Client: The target is endoribonuclease YbeY from [Eubacterium] brachy: MIRIITNIEVAQDKKAFQNFDIDGEIKNKMDAIVEEALIQEGVAVEIIQSKHIELELSFSMVTEDCIRRINEEFRNVDKVTDVLSFPQYEDIDEVRTEIKKTMQNGWSNENVNEASCAFKVPIFIGDVIICYDVIKKQAEEFGHSLEREFLYLFTHSVCHLLGHDHMEEEEKIHMRKKEESIMNVIDVSRKL

The starting minibinder is: MSEEKRRRLEELIDYLRFIIIRYGELFEQHPPSSERYFLAMRHFRRIVREILLKIRDVLSSDDQ

Predicted structure:
């Protein structure tokens, strides 16, 4: 199963955060993005939906000052940015290897009892950090909805967490096609 | 202590041991100054805290 650990820091404009429904409809779309991204990377649906494995990421919505400090501390860049992502694994092959180890050598429920199997084996893929004030300004400046801007950036970040290794030009084109494919699937699924 | 309560505690302790071993291997693969070590340590601390809270809850529950 997928678990997004959501952390929302106090924004200077708390009313804007309250209108951004990250605990409702947008949360469902974020879950669907992560699921679809994993499917496109060749992770079997049965594993993604398994009650024994929890594929986790941490998501934080932060202020400009917060993301600048994080960017300086970990990337040596003293600038505000729209997003930072911090993958736990080098690429999707390492993620698949960790899943395989878990299925072979990990926590086995020899008593195959779904009701008592409250303990899921976590596989933490990393952190996504998005600056609310930046995406709000970008949405206003370009005439896009805030939701659309956020979901695209989140999709981009999830794809980066799963395949963030040094990318050649062909790989960048392939990644953009994956991002577009994911966005199209969630739009079709939600409209129907 | 009831058998059900003892069984749940044993499962939580076994799960905690598994988590410690799994993250111990991950920590050995990365320098302590690395970004991946830092991320792994944050995640490990969160999981251990969750397990310890569940152990406390089992210990404070009424025997059934």
């Amino acid at each position: 199963m997928i678990r997004i650990i959501t952390n929302i820091e106090v924004a200077q404009d708390k009313k804007a955060f309250q209108n951004f429904d990250i605990d409702g409809e947008i949360k469902n779309k974020m879950d669907a993005i992560v699921e679809e991204a994993l499917i496109q990377e060749g992770v079997a649906v049965e594993i993604i939906q398994s009650k024994h494995i929890e594929l986790e990421l941490s998501f934080s919505m932060v202020t400009e000052d917060c993301i600048r400090r994080i960017n300086e501390e970990f990337r040596n860049v003293d600038k505000v940015t729209d997003v930072l992502s911090f993958p736990q694994y080098e690429d999707i092959d390492e993620v698949r290897t960790e899943i395989k180890k878990t299925m072979q050598n990990g926590w086995s429920n020899e008593n195959v009892n779904e009701a008592s199997c409250a303990f899921k084996v976590p596989i933490f893929i990393g952190d996504v950090i998005i600056c609310y004030d930046v995406i709000k300004k970008q949405a206003e400046e370009f005439g896009h909805s805030l939701e659309r801007e956020f979901l695209y950036l989140f999709t981009h970040s999830v794809c980066h967490l799963l395949g963030h290794d040094h990318m050649e030009e062909e790989e960048k084109i392939h990644m953009r096609k994956k991002e577009e494919s994911i966005m199209n699937v969630i739009d079709v699924s939600r409209k129907l | 202590m009831s058998e059900e309560k003892r069984r749940r505690l044993e499962e939580l302790i076994d799960y905690l041991r598994f988590i410690i071993i799994r993250y111990g291997e991950l920590f050995e693969q990365h320098p302590p100054s690395s970004e991946r070590y830092f991320l792994a340590m944050r995640h490990f601390r969160r999981i251990v805290r969750e397990i310890l809270l569940k152990i406390r809850d089992v210990l404070s529950s009424d025997d059934q």

Consultant: All structures and binding changes here are computer predictions, not laboratory measurements.

Client: What do Tyr15Phe and Arg36Lys do? In the binder's first helix, Tyr15 touches target Trp107 and Phe119 and hydrogen-bonds to Lys120's backbone. In the second, Arg36 contacts target Gln88 and forms a salt bridge with Glu90.

Consultant: The calculation favors this variant, which becomes the parent sequence. Phe15 loses the hydrogen bond but adds packing with target Lys120 and Val121, suggesting that the ring matters more than the hydroxyl. Lys36 keeps the salt bridge and bonds to target Pro87's backbone. Either mutation could be responsible.

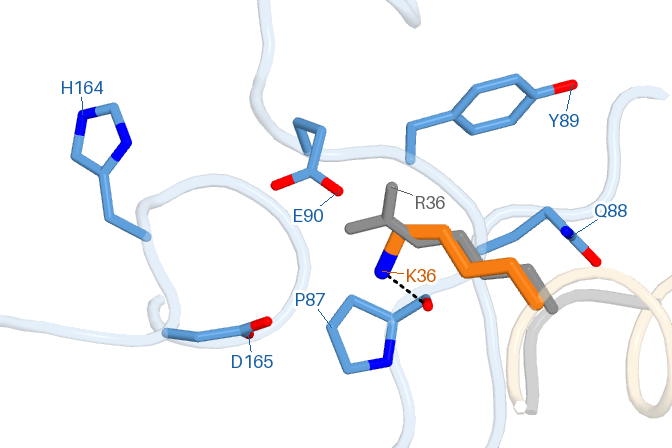
Arg36Lys near target Pro87, Gln88 and Glu90, with the old side chain gray, the new orange and target residues blue. Dashes in these pictures mark polar contacts in a single prediction; the discussion ignores those that don't recur across predictions.

Client: And His43Asp? This second-helix histidine hydrogen-bonds to target Glu56 and touches Phe124.

Consultant: It is strongly disfavored, with no reliable binding arrangement predicted. Trading a hydrogen bond for a negative charge beside target Glu56 may be costly in this sequence, so His43 stays.

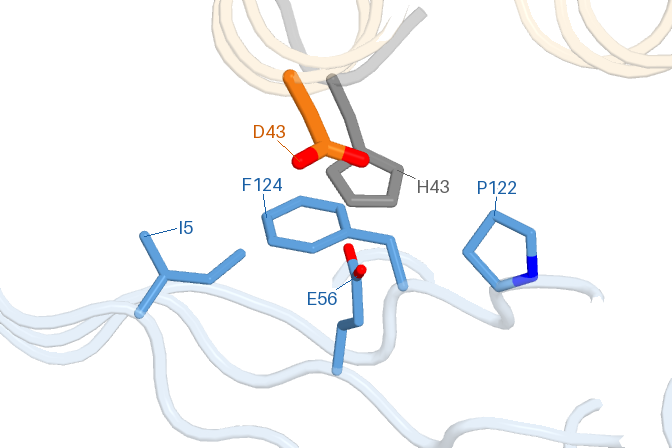
His43Asp beside target Glu56 and Phe124.

Client: How about Leu12Ala, Arg22Tyr and Leu26Arg, along the first helix? Leu12 meets target Phe119, Arg22 pairs with target Glu98 and bonds to Thr102, and Leu26 grazes target Tyr89.

Consultant: These are favored and carried forward. Ala12 still reaches target Phe119. Tyr22 hydrogen-bonds to target Glu98 and Thr102 and lies against Val121, while Arg26 takes over the salt bridge. The gain may come from adding a ring without giving up the charge pair.

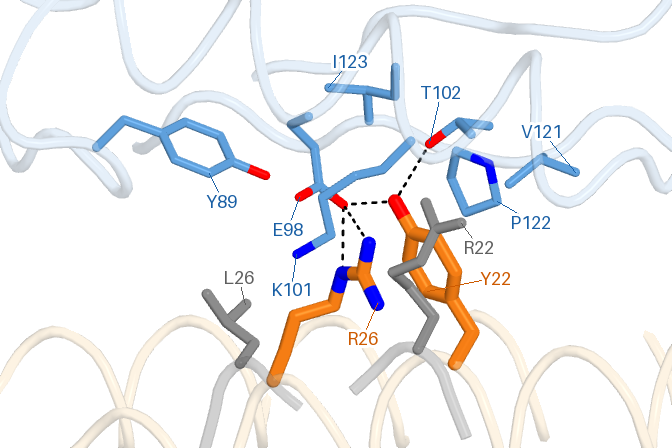
Arg22Tyr and Leu26Arg near target Glu98, Thr102 and Val121.

Client: What about Ile19Val, where the isoleucine rests against target Pro122?

Consultant: The calculation disfavors it, so Ile19 remains. Valine, one carbon smaller, makes no consistent target contact and probably falls short of the proline.

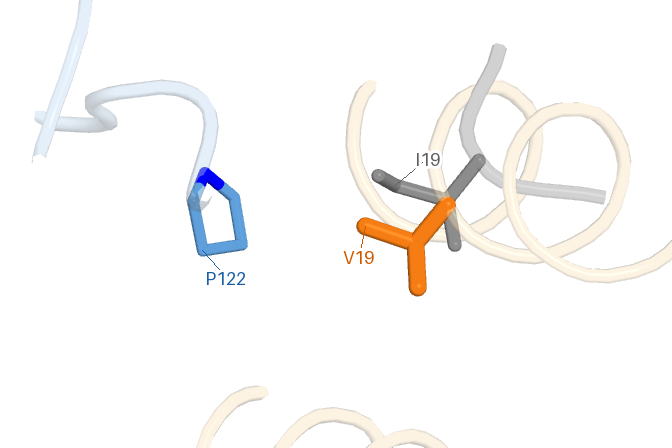
Ile19Val opposite target Pro122.

Client: Next are Glu11Tyr, Phe18Leu and Lys36Arg. Glu11 touches target Phe119, Phe18 meets target Trp107 and Val121, and Lys36 engages target Pro87, Gln88 and Glu90.

Consultant: This set is heavily disfavored and dropped. Tyr11 and Arg36 both gain contacts, but Leu18 and the unchanged Tyr22 lose target Val121. Removing the ring at 18 may loosen that patch, though the mutations aren't separated.

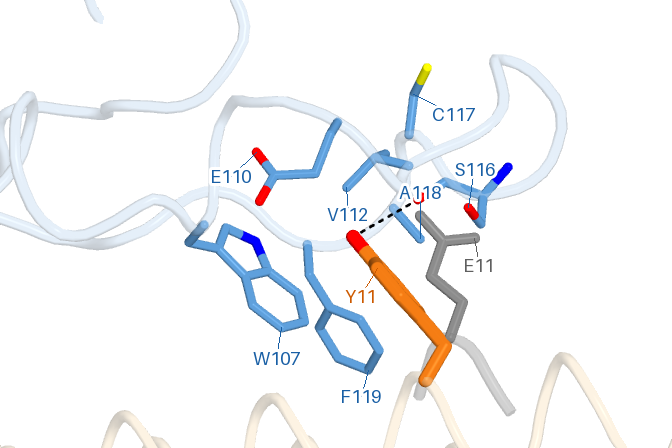
Glu11Tyr near target Trp107, Val112 and Phe119.

Client: What happens with Phe15Leu and Lys54Ala? Phe15 sits among target Trp107, Phe119, Lys120 and Val121, and second-helix Lys54 touches target Phe119.

Consultant: The pair is strongly disfavored, and the parent sequence stands. No trustworthy complex emerges. Both mutations shrink side chains around target Phe119, plausibly leaving that hydrophobic surface poorly covered.

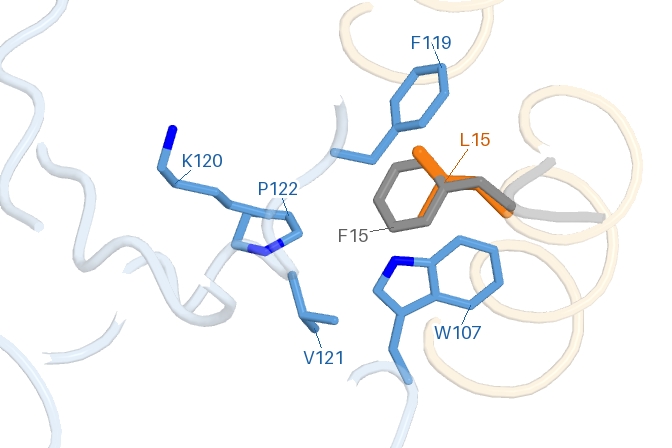
Phe15Leu, overlaid on the parent sequence's pose, near target Trp107, Phe119 and Val121.

Client: And Leu39Phe alone? The leucine contacts target Phe86 from the second helix.

Consultant: That one is favored and joins the parent sequence. Phe39 keeps target Phe86 and also reaches Phe74 and Asp127. The larger ring seems to fill this aromatic patch better, even though some hydrogen bonds disappear elsewhere.

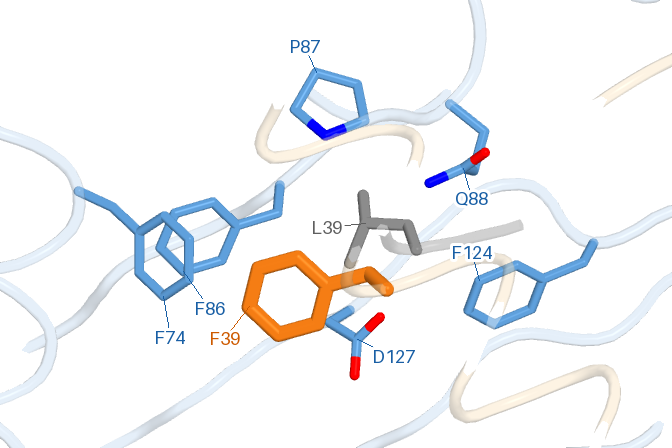
Leu39Phe among target Phe74, Phe86 and Asp127.

Client: What of Tyr22Lys, Glu35Thr, Phe39Met and His43Asp? Tyr22 contacts target Glu98 and Val121. Glu35 pairs with target Arg75 and, like Phe39, touches target Phe74 and Phe86. His43 meets target Glu56 and Phe124.

Consultant: The combination is disfavored and set aside. Lys22 forms a salt bridge with target Glu98, but Thr35 loses target Arg75, Met39 loses target Phe74, and Asp43 faces target Glu56's like charge. Any of these could contribute.

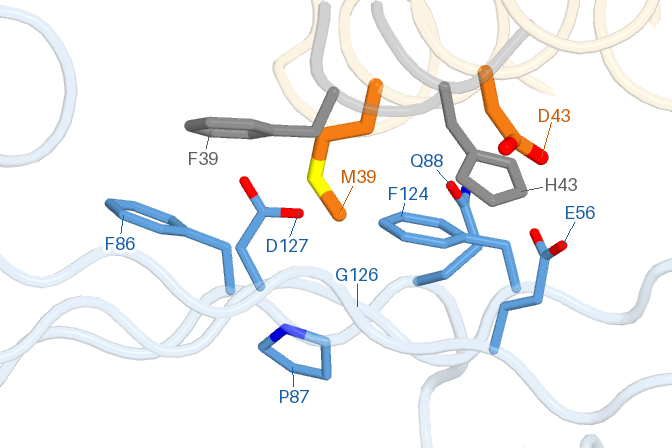
Phe39Met and His43Asp near target Glu56, Phe86 and Phe124.

Client: How do Ala40Leu and Lys54Tyr fare? Ala40 only brushes target Gln88 and Phe124, while Lys54 lies against target Phe119.

Consultant: The calculation is essentially indifferent, so neither is adopted here. Leu40 settles against target Gln88 and Tyr54 adds target Ala118, but the extra contact brings no clear predicted gain.

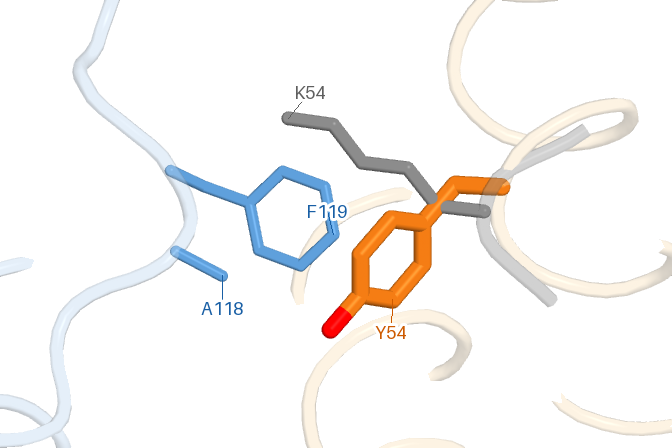
Lys54Tyr beside target Ala118 and Phe119.

Client: And Lys54Ile, at that same contact with target Phe119?

Consultant: It is neither favored nor disfavored, and Lys54 stays. Isoleucine keeps the contact, suggesting that it depends on side-chain carbons more than charge.

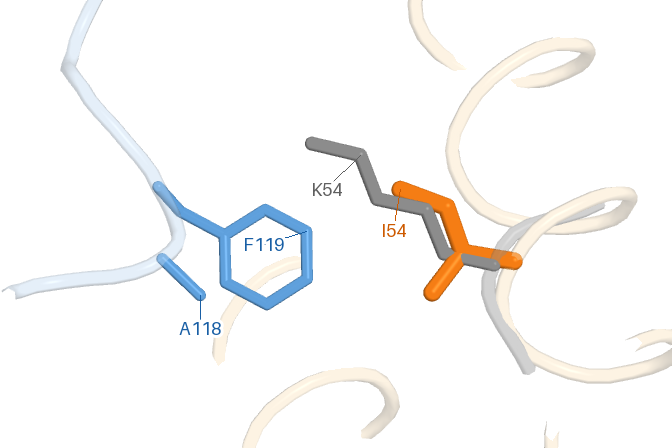
Lys54Ile near target Ala118 and Phe119.

Client: What about Phe38Val, Ala40Leu, His43Asp and Ile47Val, in the second helix? Phe38 touches target Phe74, Ala40 skims target Gln88, His43 contacts target Glu56 and Phe124, and Ile47 meets target Pro122.

Consultant: The calculation favors them, and all four enter the parent sequence. Leu40 contacts target Gln88 and Val47 keeps target Pro122, which binder Tyr22 and Tyr23 now also reach. Yet Val38 hardly meets target Phe74, and Asp43 still faces target Glu56. The contacts don't fully explain the gain; Asp43's effect apparently depends on its neighbors.

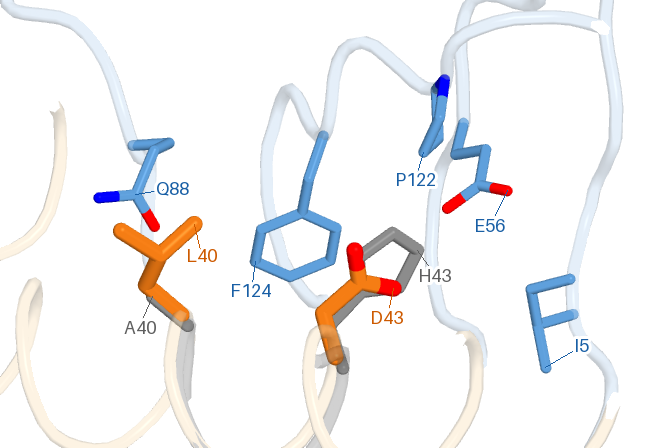
His43Asp and Ala40Leu near target Glu56, Gln88 and Phe124.

Client: Then Arg7His, Glu11Thr, Ala12Gln and Leu40Ile? Arg7 has no consistent partner, Glu11 touches target Trp107 and Phe119, Ala12 meets target Phe119, and Leu40 meets target Gln88.

Consultant: They are sharply disfavored and discarded. His7 bonds to target Asn111's backbone and Gln12 keeps its contact, but Thr11 and Ile40 only graze the target. The binder shifts, pulling Phe15 off target Lys120 and Val121 and breaking Arg26's salt bridge, which likely explains the drop.

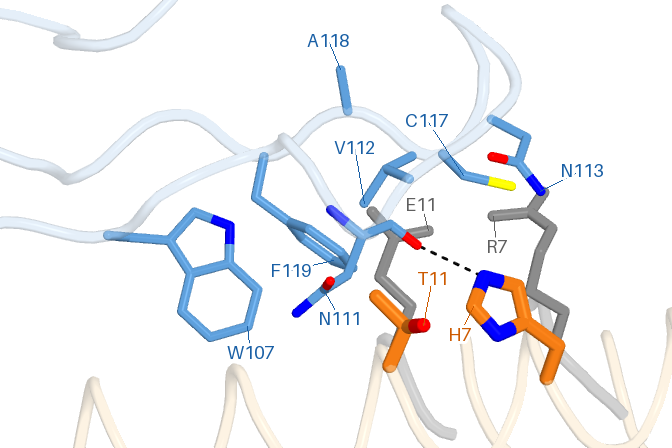
Glu11Thr and Arg7His near target Trp107, Asn111 and Phe119.

Client: What do Phe15Glu and Phe39Val do? Phe15 occupies the patch around target Trp107 and Phe119, and Phe39 contacts target Phe74, Phe86, Phe124 and Asp127.

Consultant: The calculation strongly disfavors them and finds no dependable pose, so both rings stay. A charge in one hydrophobic patch and a small side chain in the other probably undermine both helices' packing against the target.

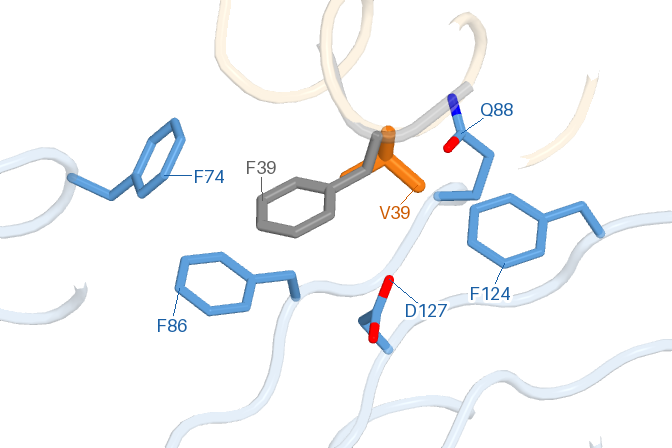
Phe39Val, overlaid on the parent sequence's pose, near target Phe74, Phe86 and Phe124.

Client: And Asp14Tyr with Arg26Ile? First-helix Asp14 touches target Trp107, and Arg26 pairs with target Glu98 near Lys101.

Consultant: This variant is strongly disfavored and not kept, with no convincing complex predicted. Isoleucine cannot form the salt bridge, and tyrosine might crowd target Trp107, but the cause is uncertain.

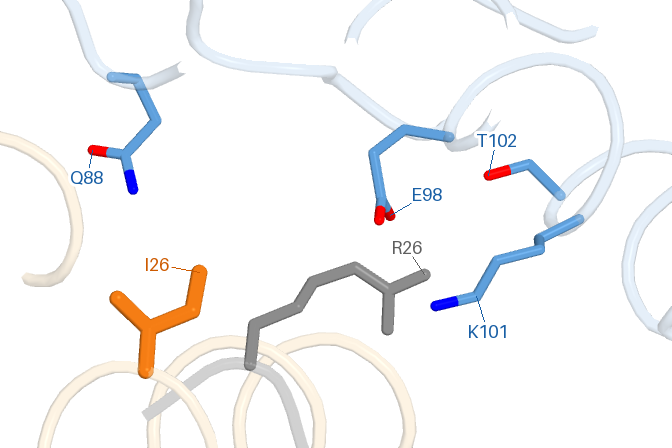
Arg26Ile near target Glu98 and Lys101.

Client: How about Arg7Leu and Phe18Tyr? Arg7 lacks a stable contact, and Phe18 lies against target Gly106, Trp107 and Val121.

Consultant: The prediction hardly moves, leaving the parent sequence unchanged. Leu7 finds no partner either. Tyr18 retains target Trp107 and Val121 and bonds to Asn105's backbone, so either ring seems to serve.

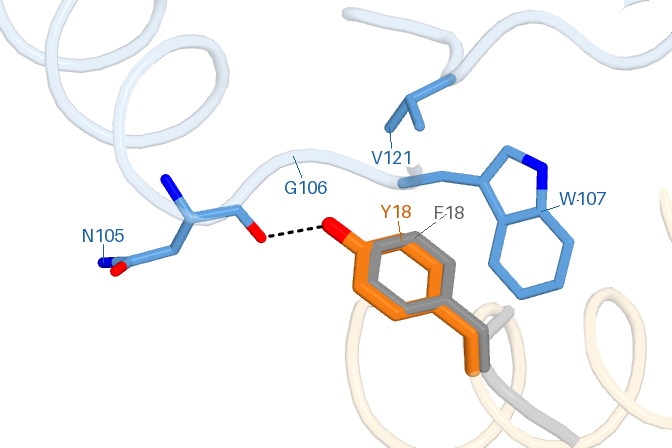
Phe18Tyr near target Asn105, Trp107 and Val121.

Client: Which design is best overall?

Consultant: The variant that introduces Phe38Val, Ala40Leu, His43Asp and Ile47Val. The calculation strongly favors it over the start and predicts its interface confidently: MSEEKRRRLEEAIDFLRFIIIYYGERFEQHPPSSEKYVFLMRDFRRVVREILLKIRDVLSSDDQ

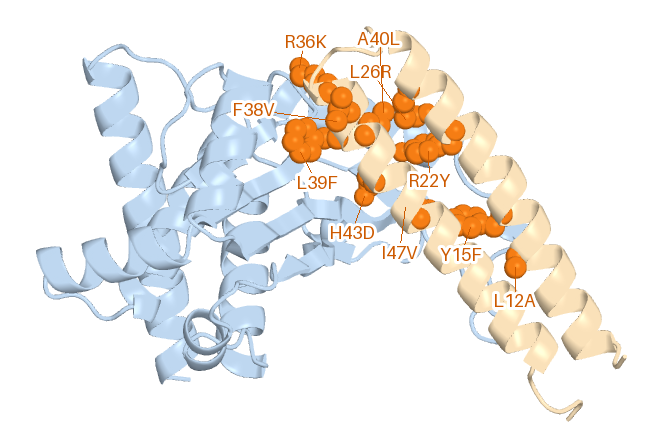
The final complex, with the target pale blue, the binder pale orange and side chains differing from the start as orange spheres.

Client: What does this target want from a binder?

Consultant: The predictions favor aromatic rings at binder positions 15 and 18, against the target's Trp107, Phe119 and Val121 patch, and at 39, against target Phe74 and Phe86. Isoleucine at 19 suits target Pro122. Around these, the favored design has Tyr22 and Arg26 engaging target Glu98, with Glu35, Lys36, Arg46 and Glu50 pairing with target Arg75, Glu90, Glu56 and Arg3, respectively, though the variants don't isolate those roles. Position 54 tolerates several sizable side chains.

The predictions argue against shortening Ile19 and, on evidence from combined mutations, against removing those rings or Arg26's charge. Aspartate at 43 calls for caution: it is strongly disfavored alone and appears in a favored variant only alongside neighboring changes.